# Shaping a nanobody against a CDI immunity protein

The target was a CDI immunity protein domain-containing protein from Gammaproteobacteria, possibly just one domain of it: MKIEDLAFIASKSNNMERDITEYCEQYLCTPPECLNQLTLHVAENYHTGKYSYEFSDEVVNLVFGHMTDDFILDHTVGNTLPEPAFSIYLAFDSGEYQRRSDADTVCPIKKYTDPEIALILEEYKGT

The starting binder was a nanobody (VHH) of 121 residues: EVQLVESGGGTVQPGGSLRLSCEVSGTDFYLNRLGWDRQAPGKQRELVATINALGTTLYADSVKGRFAISRDKDKNTVYLEMNNLKPEDTAVYYCDVIYYDFSTKRLGDSWGQGTQVTVSS

Predicted complex (target, then binder):
């Protein structure tokens, strides 16, 4: 199972716990590491134009739904969430709604999602 | 829920400096994005600077090179160093946060009461 297969499963399913577990067994990684790899894959392909906002947002929304499940949290420390997975989710979430402080012509995706994704990818490119 | 307390505002001459602080308190939360907005009289609230959980910073063009945002992860505190202040920087400055609340299992978006910054010639 490749990371792109996991992204397509996430876009079409309402639960991917089994798929995450199988991916982790195949690649010898933890569930939080899987979520980090998946969300980075989505962010990169969104940034290059290969994935639409809607596809990307669907994937990261399901990922967020799992972030506080026991099989994820058992591999975290204290009150923490997987990063960059959570930051990537929030970047897409910020594009979902129009703010009252913005003019009606402002695109929340272009104003909030796109700059944040670009910055996150630059941060992880330098590591 | 989280509580935010801003401090460090005041009156300063053009070219002066101020340091704003915002302490975030509460239980069972995870902070992702902390930042500063401002609102001048008769104007809409605008983003000034943000810092996320990864340490990535973003600045409004109007403050870039003059303002620096930082955070102290151990104290859940965000700072805004403001240098070379101009009259157009006069505003109420609000600390804001995006966080996850483990108790309610919901995202939160909160801001404080604001602190006044006045740059007078």
């Amino acid at each position: 199972m490749k990371i792109e297969d996991l992204a397509f499963i996430a876009s079409k399913s309402n639960n991917m716990e089994r798929d995450i577990t199988e991916y982790c067994e195949q690649y010898l990684c933890t569930p939080p590491e899987c979520l980090n790899q998946l969300t980075l894959h989505v962010a990169e392909n969104y940034h290059t134009g290969k994935y639409s906002y809607e596809f990307s947002d669907e994937v990261v929304n399901l990922v967020f739904g799992h972030m506080t499940d026991d099989f994820i949290l058992d591999h975290t420390v204290g009150n923490t969430l997987p990063e960059p997975a959570f930051s990537i989710y929030l970047a897409f979430d910020s594009g979902e709604y129009q703010r009252r402080s913005d003019a009606d012509t402002v695109c929340p995706i272009k104003k909030y999602t796109d700059p944040e994704i670009a910055l996150i990818l630059e941060e992880y490119k330098g590591t | 829920e989280v509580q935010l307390v801003e401090s460090g505002g005041g009156t300063v001459q053009p070219g002066g400096s101020l340091r704003l602080s915002c302490e975030v308190s509460g239980t069972d939360f995870y902070l992702n994005r902390l930042g500063w907005d401002r609102q001048a009289p008769g104007k809409q609230r605008e983003l000034v600077a943000t810092i996320n959980a990864l340490g990535t910073t973003l600045y409004a063009d109007s403050v870039k090179g003059r303002f620096a945002i930082s955070r102290d992860k151990d104290k859940n505190t965000v700072y805004l160093e403001m240098n070379n202040l101009k009259p157009e920087d006069t505003a109420v400055y609000y600390c804001d946060v995006i966080y996850y609340d483990f108790s309610t299992k919901r995202l939160g978006d909160s801001w404080g009461q604001g602190t006044q910054v006045t740059v007078s010639s």

Residues are numbered sequentially along each chain, not by an antibody scheme. Every structure and every change in binding described here was computed, and none was measured.

The site on the target consisted mostly of helices, with some adjoining loops. At one end lay a largely nonpolar patch formed by F64, L81, F86 and L90, bordered by the loop residues T68, N79 and T80. The target's E83 and S87 offered hydrogen-bonding groups near the middle, and a helix bearing E116, L119, I120, E123 and Y124 formed the other end.

In the starting model, the nanobody's CDR3 loop covered the nonpolar patch and its border with I98, Y100, F102 and L107. From CDR1, Y30 and N32 met the middle of the site, while R33 formed a salt bridge with target E116. CDR2 faced the far helix with N52, L54, T56 and L58. All swaps were in the nanobody, and each design was made from the best design so far and compared with it.

## Design 1: Y30L/I98R

The swaps Y30L and I98R were together predicted to impair binding severely. Y30 had lain against target T80, L81, E83 and F86 and hydrogen-bonded to E83, while I98 had touched target L90. The variant could not be placed reliably on the target, so its contacts were unknown. Leucine lacks the tyrosine's ring and hydroxyl, and arginine brings a charge to a position with a nonpolar partner. Either change could have been responsible, and neither was kept.

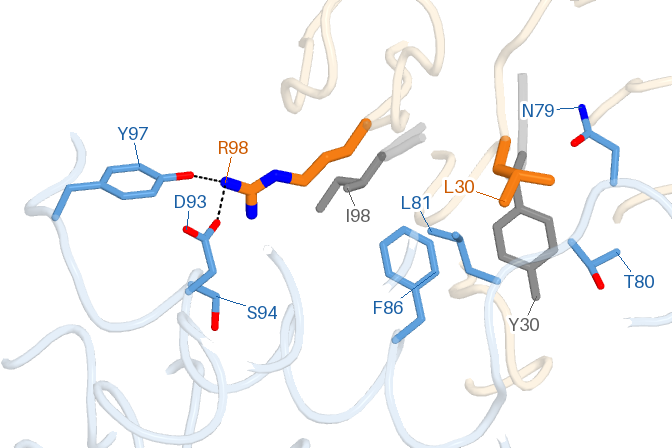
Y30L/I98R near target T80, L81, F86 and D93, with old side chains in gray, new ones in orange and target residues in blue. Here and below, any dashes link polar atoms that lie close in one sampled model; the text counts only contacts that most of the models share.

## Design 2: Y30L

Y30L on its own was strongly disfavored by the calculation. Again no dependable model of the complex emerged, showing that this swap was enough to do the damage without I98R. Leucine is hydrophobic, but it probably could replace neither the broad face that tyrosine laid against the target nor the hydrogen bond to target E83. The starting nanobody remained the best design so far.

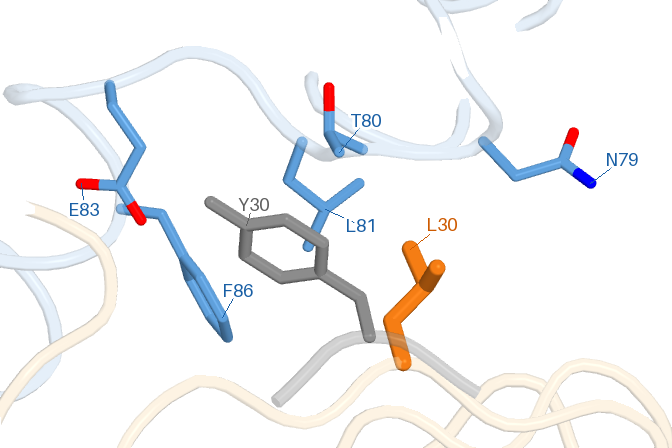
Y30L beside target N79, T80, L81, E83 and F86.

## Design 3: N32W/L107Q

With N32W and L107Q, the nanobody was far less likely to bind, by the model. The small amide of N32 had hydrogen-bonded to target E83 and S87 while fitting against F86 and L90. L107 had rested on target F64, F86 and L90. The variant's placement was uncertain, but each swap suggested a problem: tryptophan may have been too bulky for the asparagine's niche, and glutamine too polar for the patch beneath position 107. Both were discarded.

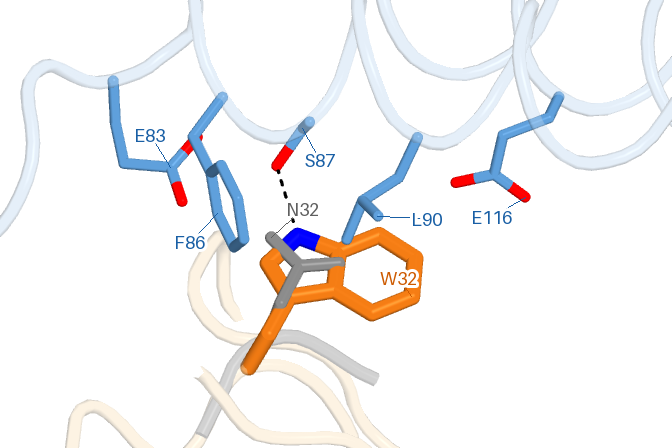
N32W among target E83, F86, S87, L90 and E116.

## Design 4: T56L

T56L, in CDR2, was predicted to improve binding. The threonine had reached only target L119, whereas the leucine also touched I120 and E123 along the same helix. A longer, wholly nonpolar side chain plausibly covered more of the hydrophobic surface there, perhaps including the carbon stem of the glutamate. This became the best design so far.

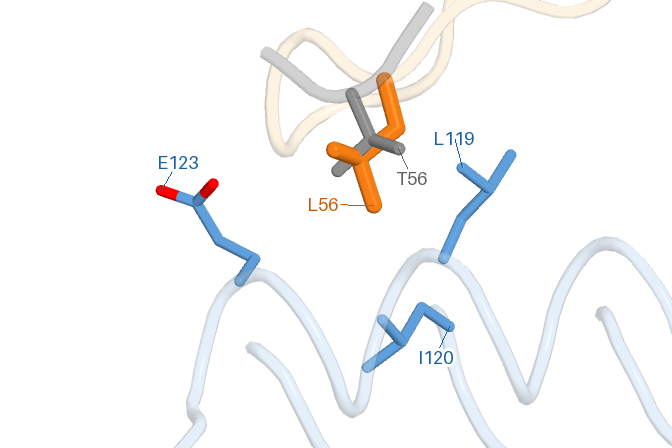
T56L next to target L119, I120 and E123.

## Design 5: L58Q/L107V

The pair L58Q/L107V was expected to enhance affinity. L58 had simply leaned on target L119; glutamine preserved that contact and added a hydrogen bond to target E116. V107, although smaller than leucine, still met target F64, F86 and L90. Elsewhere, the nanobody's L54 lost touch with target E83 and S87.

The new hydrogen bond was an attractive explanation, since glutamine can pack with its stem and bond with its tip. The swaps were not tested separately, however, so neither could take the credit. Both were carried forward with T56L.

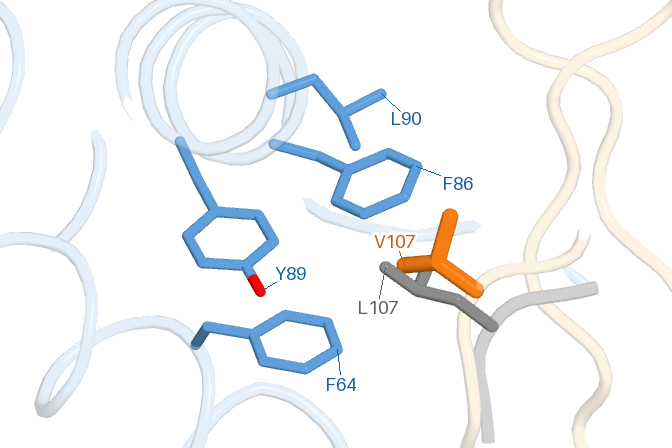
L107V facing target F64, F86, Y89 and L90.

## Design 6: Y100T

The CDR3 swap Y100T was predicted to destabilize the complex greatly. In the best design so far, Y100 nestled among target F64, T68, L81 and F86 and hydrogen-bonded to T68. With threonine, the model found no convincing arrangement of the two proteins. This short side chain, branched right next to the backbone, probably left much of the nonpolar patch uncovered, and it was not retained.

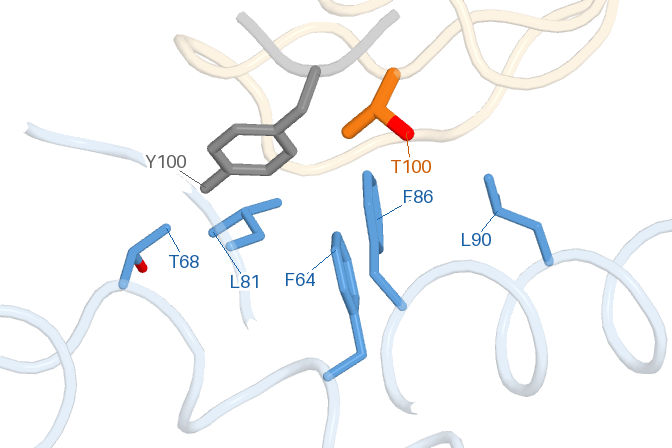
Y100T with target F64, T68, L81, F86 and L90.

## Design 7: Y30F/N32Y

Combining Y30F with N32Y was expected to reduce affinity sharply. Both original residues had hydrogen-bonded to target E83, and N32 had also bonded to target S87. Phenylalanine kept the ring at position 30 but removed its hydroxyl, while tyrosine put a large ring in place of a compact amide. No trustworthy complex was obtained. Disruption of the bonds around target E83 was a reasonable inference, though the cost of losing the hydroxyl alone remained unknown. Y30 and N32 stayed.

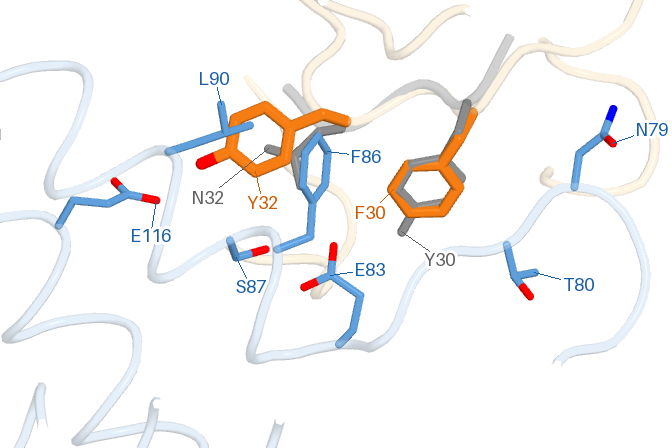
Y30F/N32Y around target T80, E83, F86, S87 and L90.

## Design 8: L56N/F102M

L56N/F102M was heavily disfavored by the calculation. L56 had been in contact with target L119 and E123, and F102 with the target loop at N79, T80 and L81. The variant's position on the target was left unresolved. Asparagine may have been too polar for the helix surface, and flexible methionine may have supported the loop less well than a rigid ring. The two effects could not be separated, and both swaps were dropped.

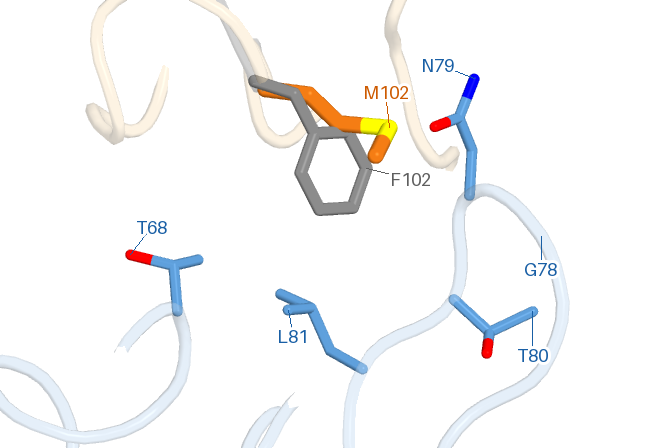
F102M near target T68, N79, T80 and L81, with the variant laid onto the earlier design's pose.

## Design 9: L56F/F102Q

For L56F/F102Q, the model predicted that binding would be badly impaired. The nanobody shifted on the target. F56 lay against target E123, Y124 and T127, farther along the helix and away from L119. Q102 gave up the phenylalanine's loop contacts and only grazed target L73.

CDR1 moved too. Y30 lost its hydrogen bond to target E83 and its packing against E83 and F86. New contacts, including a backbone hydrogen bond between nanobody L31 and target N79, apparently did not compensate. Either the added bulk at 56 or the lost ring at 102 could have caused the shift, and neither swap was adopted.

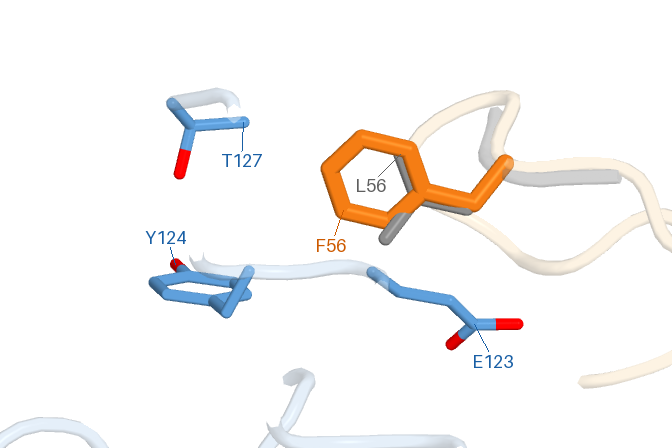
L56F beside target E123, Y124 and T127, with the old binder laid onto the new pose.

## Design 10: Y100I

Y100I made the nanobody much less likely to bind, by the model. Isoleucine still touched target F64 and L81, but it lost the tyrosine's contact with F86 and both the packing and the hydrogen bond at T68. Contacts gained between nanobody L54 and target E83, and between nanobody K105 and target T68, were evidently not enough. Isoleucine, like threonine, branches at its first side-chain carbon, so shape seemed to matter here as well as hydrophobicity. Tyrosine was retained.

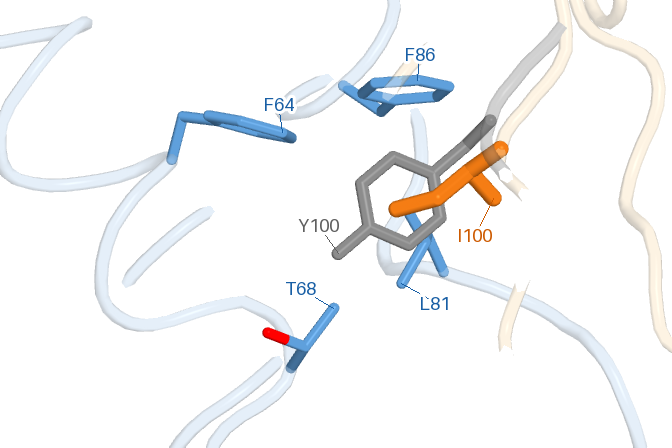
Y100I among target F64, T68, L81 and F86.

## Design 11: V107L/G108S

The neighboring swaps V107L and G108S were predicted to destabilize the complex markedly. The restored leucine touched target F86, Y89 and L90 but missed F64, which valine had reached. Position 108 made no lasting contact as either glycine or serine. Nanobody L54 regained target E83 and S87, but Y100 lost target F86 and Y30 lost target N79.

Leucine at 107 had reached target F64 in the starting model, so its size alone was an incomplete explanation. Replacing the flexible glycine may have altered the course of CDR3, although this was not tested by itself. Both swaps were set aside.

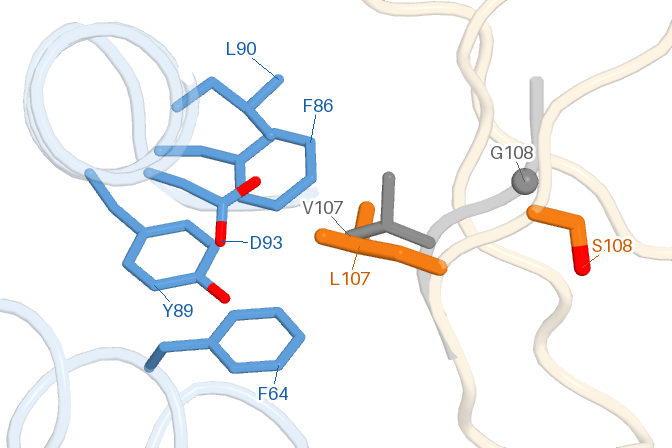
V107L/G108S near target F64, F86, Y89, L90 and D93.

## Design 12: L34M/Y100L

Together, L34M and Y100L were favored by the calculation. L100 lost the tyrosine's hydrogen bond to target T68 but preserved its packing against F64, T68, L81 and F86. Position 34 did not steadily touch the target before or after. Elsewhere in the nanobody, F102 gained target L73, K105 gained target T68, and L54 recovered target S87.

The comparison with isoleucine was instructive. Leucine has the same atoms but branches one carbon farther out, which may have let it span the patch as tyrosine had. The hydrogen bond was apparently dispensable, though an indirect contribution from M34 could not be excluded. Both swaps entered the best design so far.

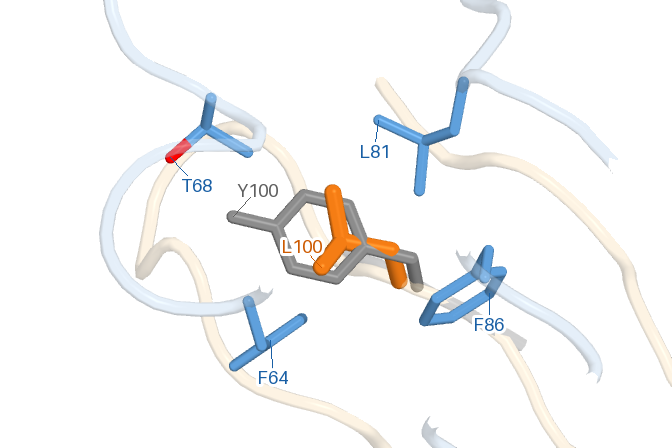
Y100L with target F64, T68, L81 and F86.

## Design 13: L54D/L56R

Introducing L54D and L56R was expected to cause a large drop in affinity. L54 had sat among target E83, P84, S87, I120 and Y124, and L56 against target L119, I120 and E123. The variant yielded no credible bound structure. Aspartate probably brought a negative charge into a mostly nonpolar hollow beside target E83. Arginine might in principle have paired with target E123, but any such benefit did not rescue the combination. Both leucines were kept.

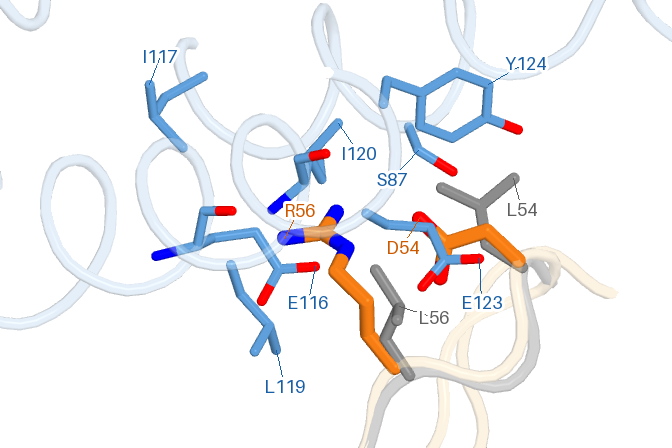
L54D/L56R near target S87, E116, L119, I120, E123 and Y124, with the variant laid onto the earlier design's pose.

## Design 14: L54Y/V107W

The calculation strongly disfavored L54Y/V107W. L54 had occupied the space between the target helices carrying P84 and I120, and V107 had fitted against target F64, F86 and L90. The model could not settle on a placement for the variant. Both swaps put large rings where smaller aliphatic groups already made close contact, so crowding at one or both positions was a likely cause. Neither was carried forward.

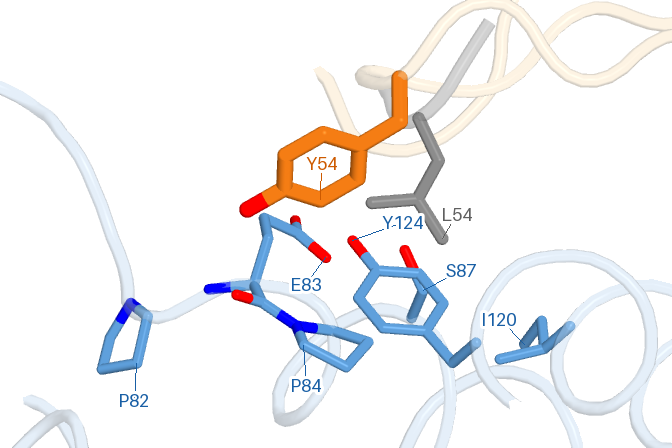
L54Y near target E83, P84, S87, I120 and Y124, with the variant laid onto the earlier design's pose.

## Design 15: F102S

The single swap F102S was predicted to impair binding greatly. The phenylalanine had packed against target T68, L73, N79 and L81, whereas serine held no steady contact. Nanobody K105 gained a hydrogen bond to target T68, but Y30 lost its bond to target E83 and its packing against E83 and F86.

Y30 had suffered the same losses in design 9, which also removed F102. The ring therefore seemed both to grip the target's loops and to help hold CDR1 in position. F102 was retained.

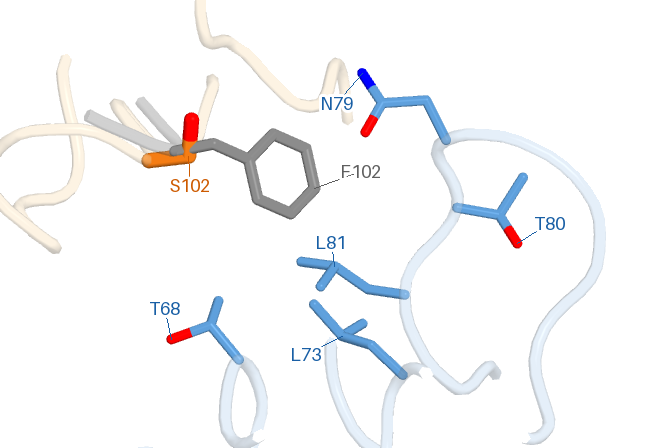
F102S beside target T68, L73, N79, T80 and L81.

## The final design

The best design overall was design 12, which carried L34M/T56L/L58Q/Y100L/L107V relative to the start. It was predicted to bind far better than the starting nanobody, and its interface was modelled with confidence.

Its sequence was: EVQLVESGGGTVQPGGSLRLSCEVSGTDFYLNRMGWDRQAPGKQRELVATINALGLTQYADSVKGRFAISRDKDKNTVYLEMNNLKPEDTAVYYCDVIYLDFSTKRVGDSWGQGTQVTVSS

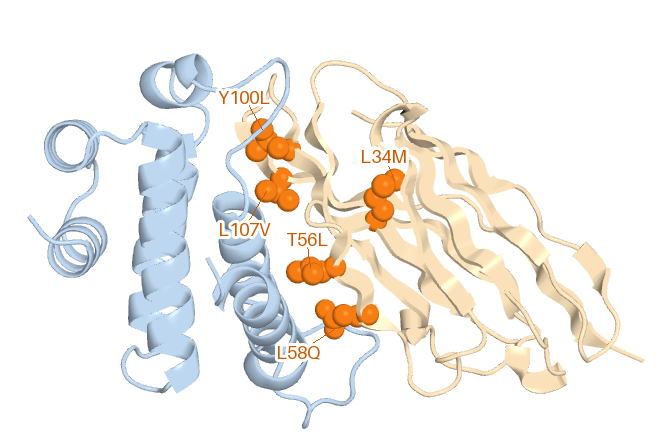
The whole final complex, with the target in pale blue, the nanobody in pale orange and the side chains that differ from the start as orange spheres.

## What this target wants from a binder

Near the middle of the site, the predictions favored tyrosine at binder position 30 and asparagine at 32, both hydrogen-bonding to target E83, with the asparagine also bonding to S87. Over the nonpolar patch and its bordering loops, they favored phenylalanine at 102 and a side chain at 100 able to span target F64, T68, L81 and F86, as leucine and tyrosine did. I98 and a compact V107 completed that cover.

Along the far helix, the predictions favored leucines at binder positions 54 and 56, around target I120, with the amides of N52 and Q58 bonding to target E116. The evidence for M34, Q58, L100 and V107 came only from paired swaps.

The clearest things to avoid were leucine at 30, threonine or isoleucine at 100, and serine at 102, each strongly disfavored on its own. Paired swaps also argued, less directly, against large rings at 32, 54, 56 and 107, against polar or charged replacements at 54, 56, 98 and 107, and against disturbing G108. Overall, the model preferred nonpolar side chains matched in shape to their patches, with hydrogen-bonding groups placed where the target's glutamates could accept them.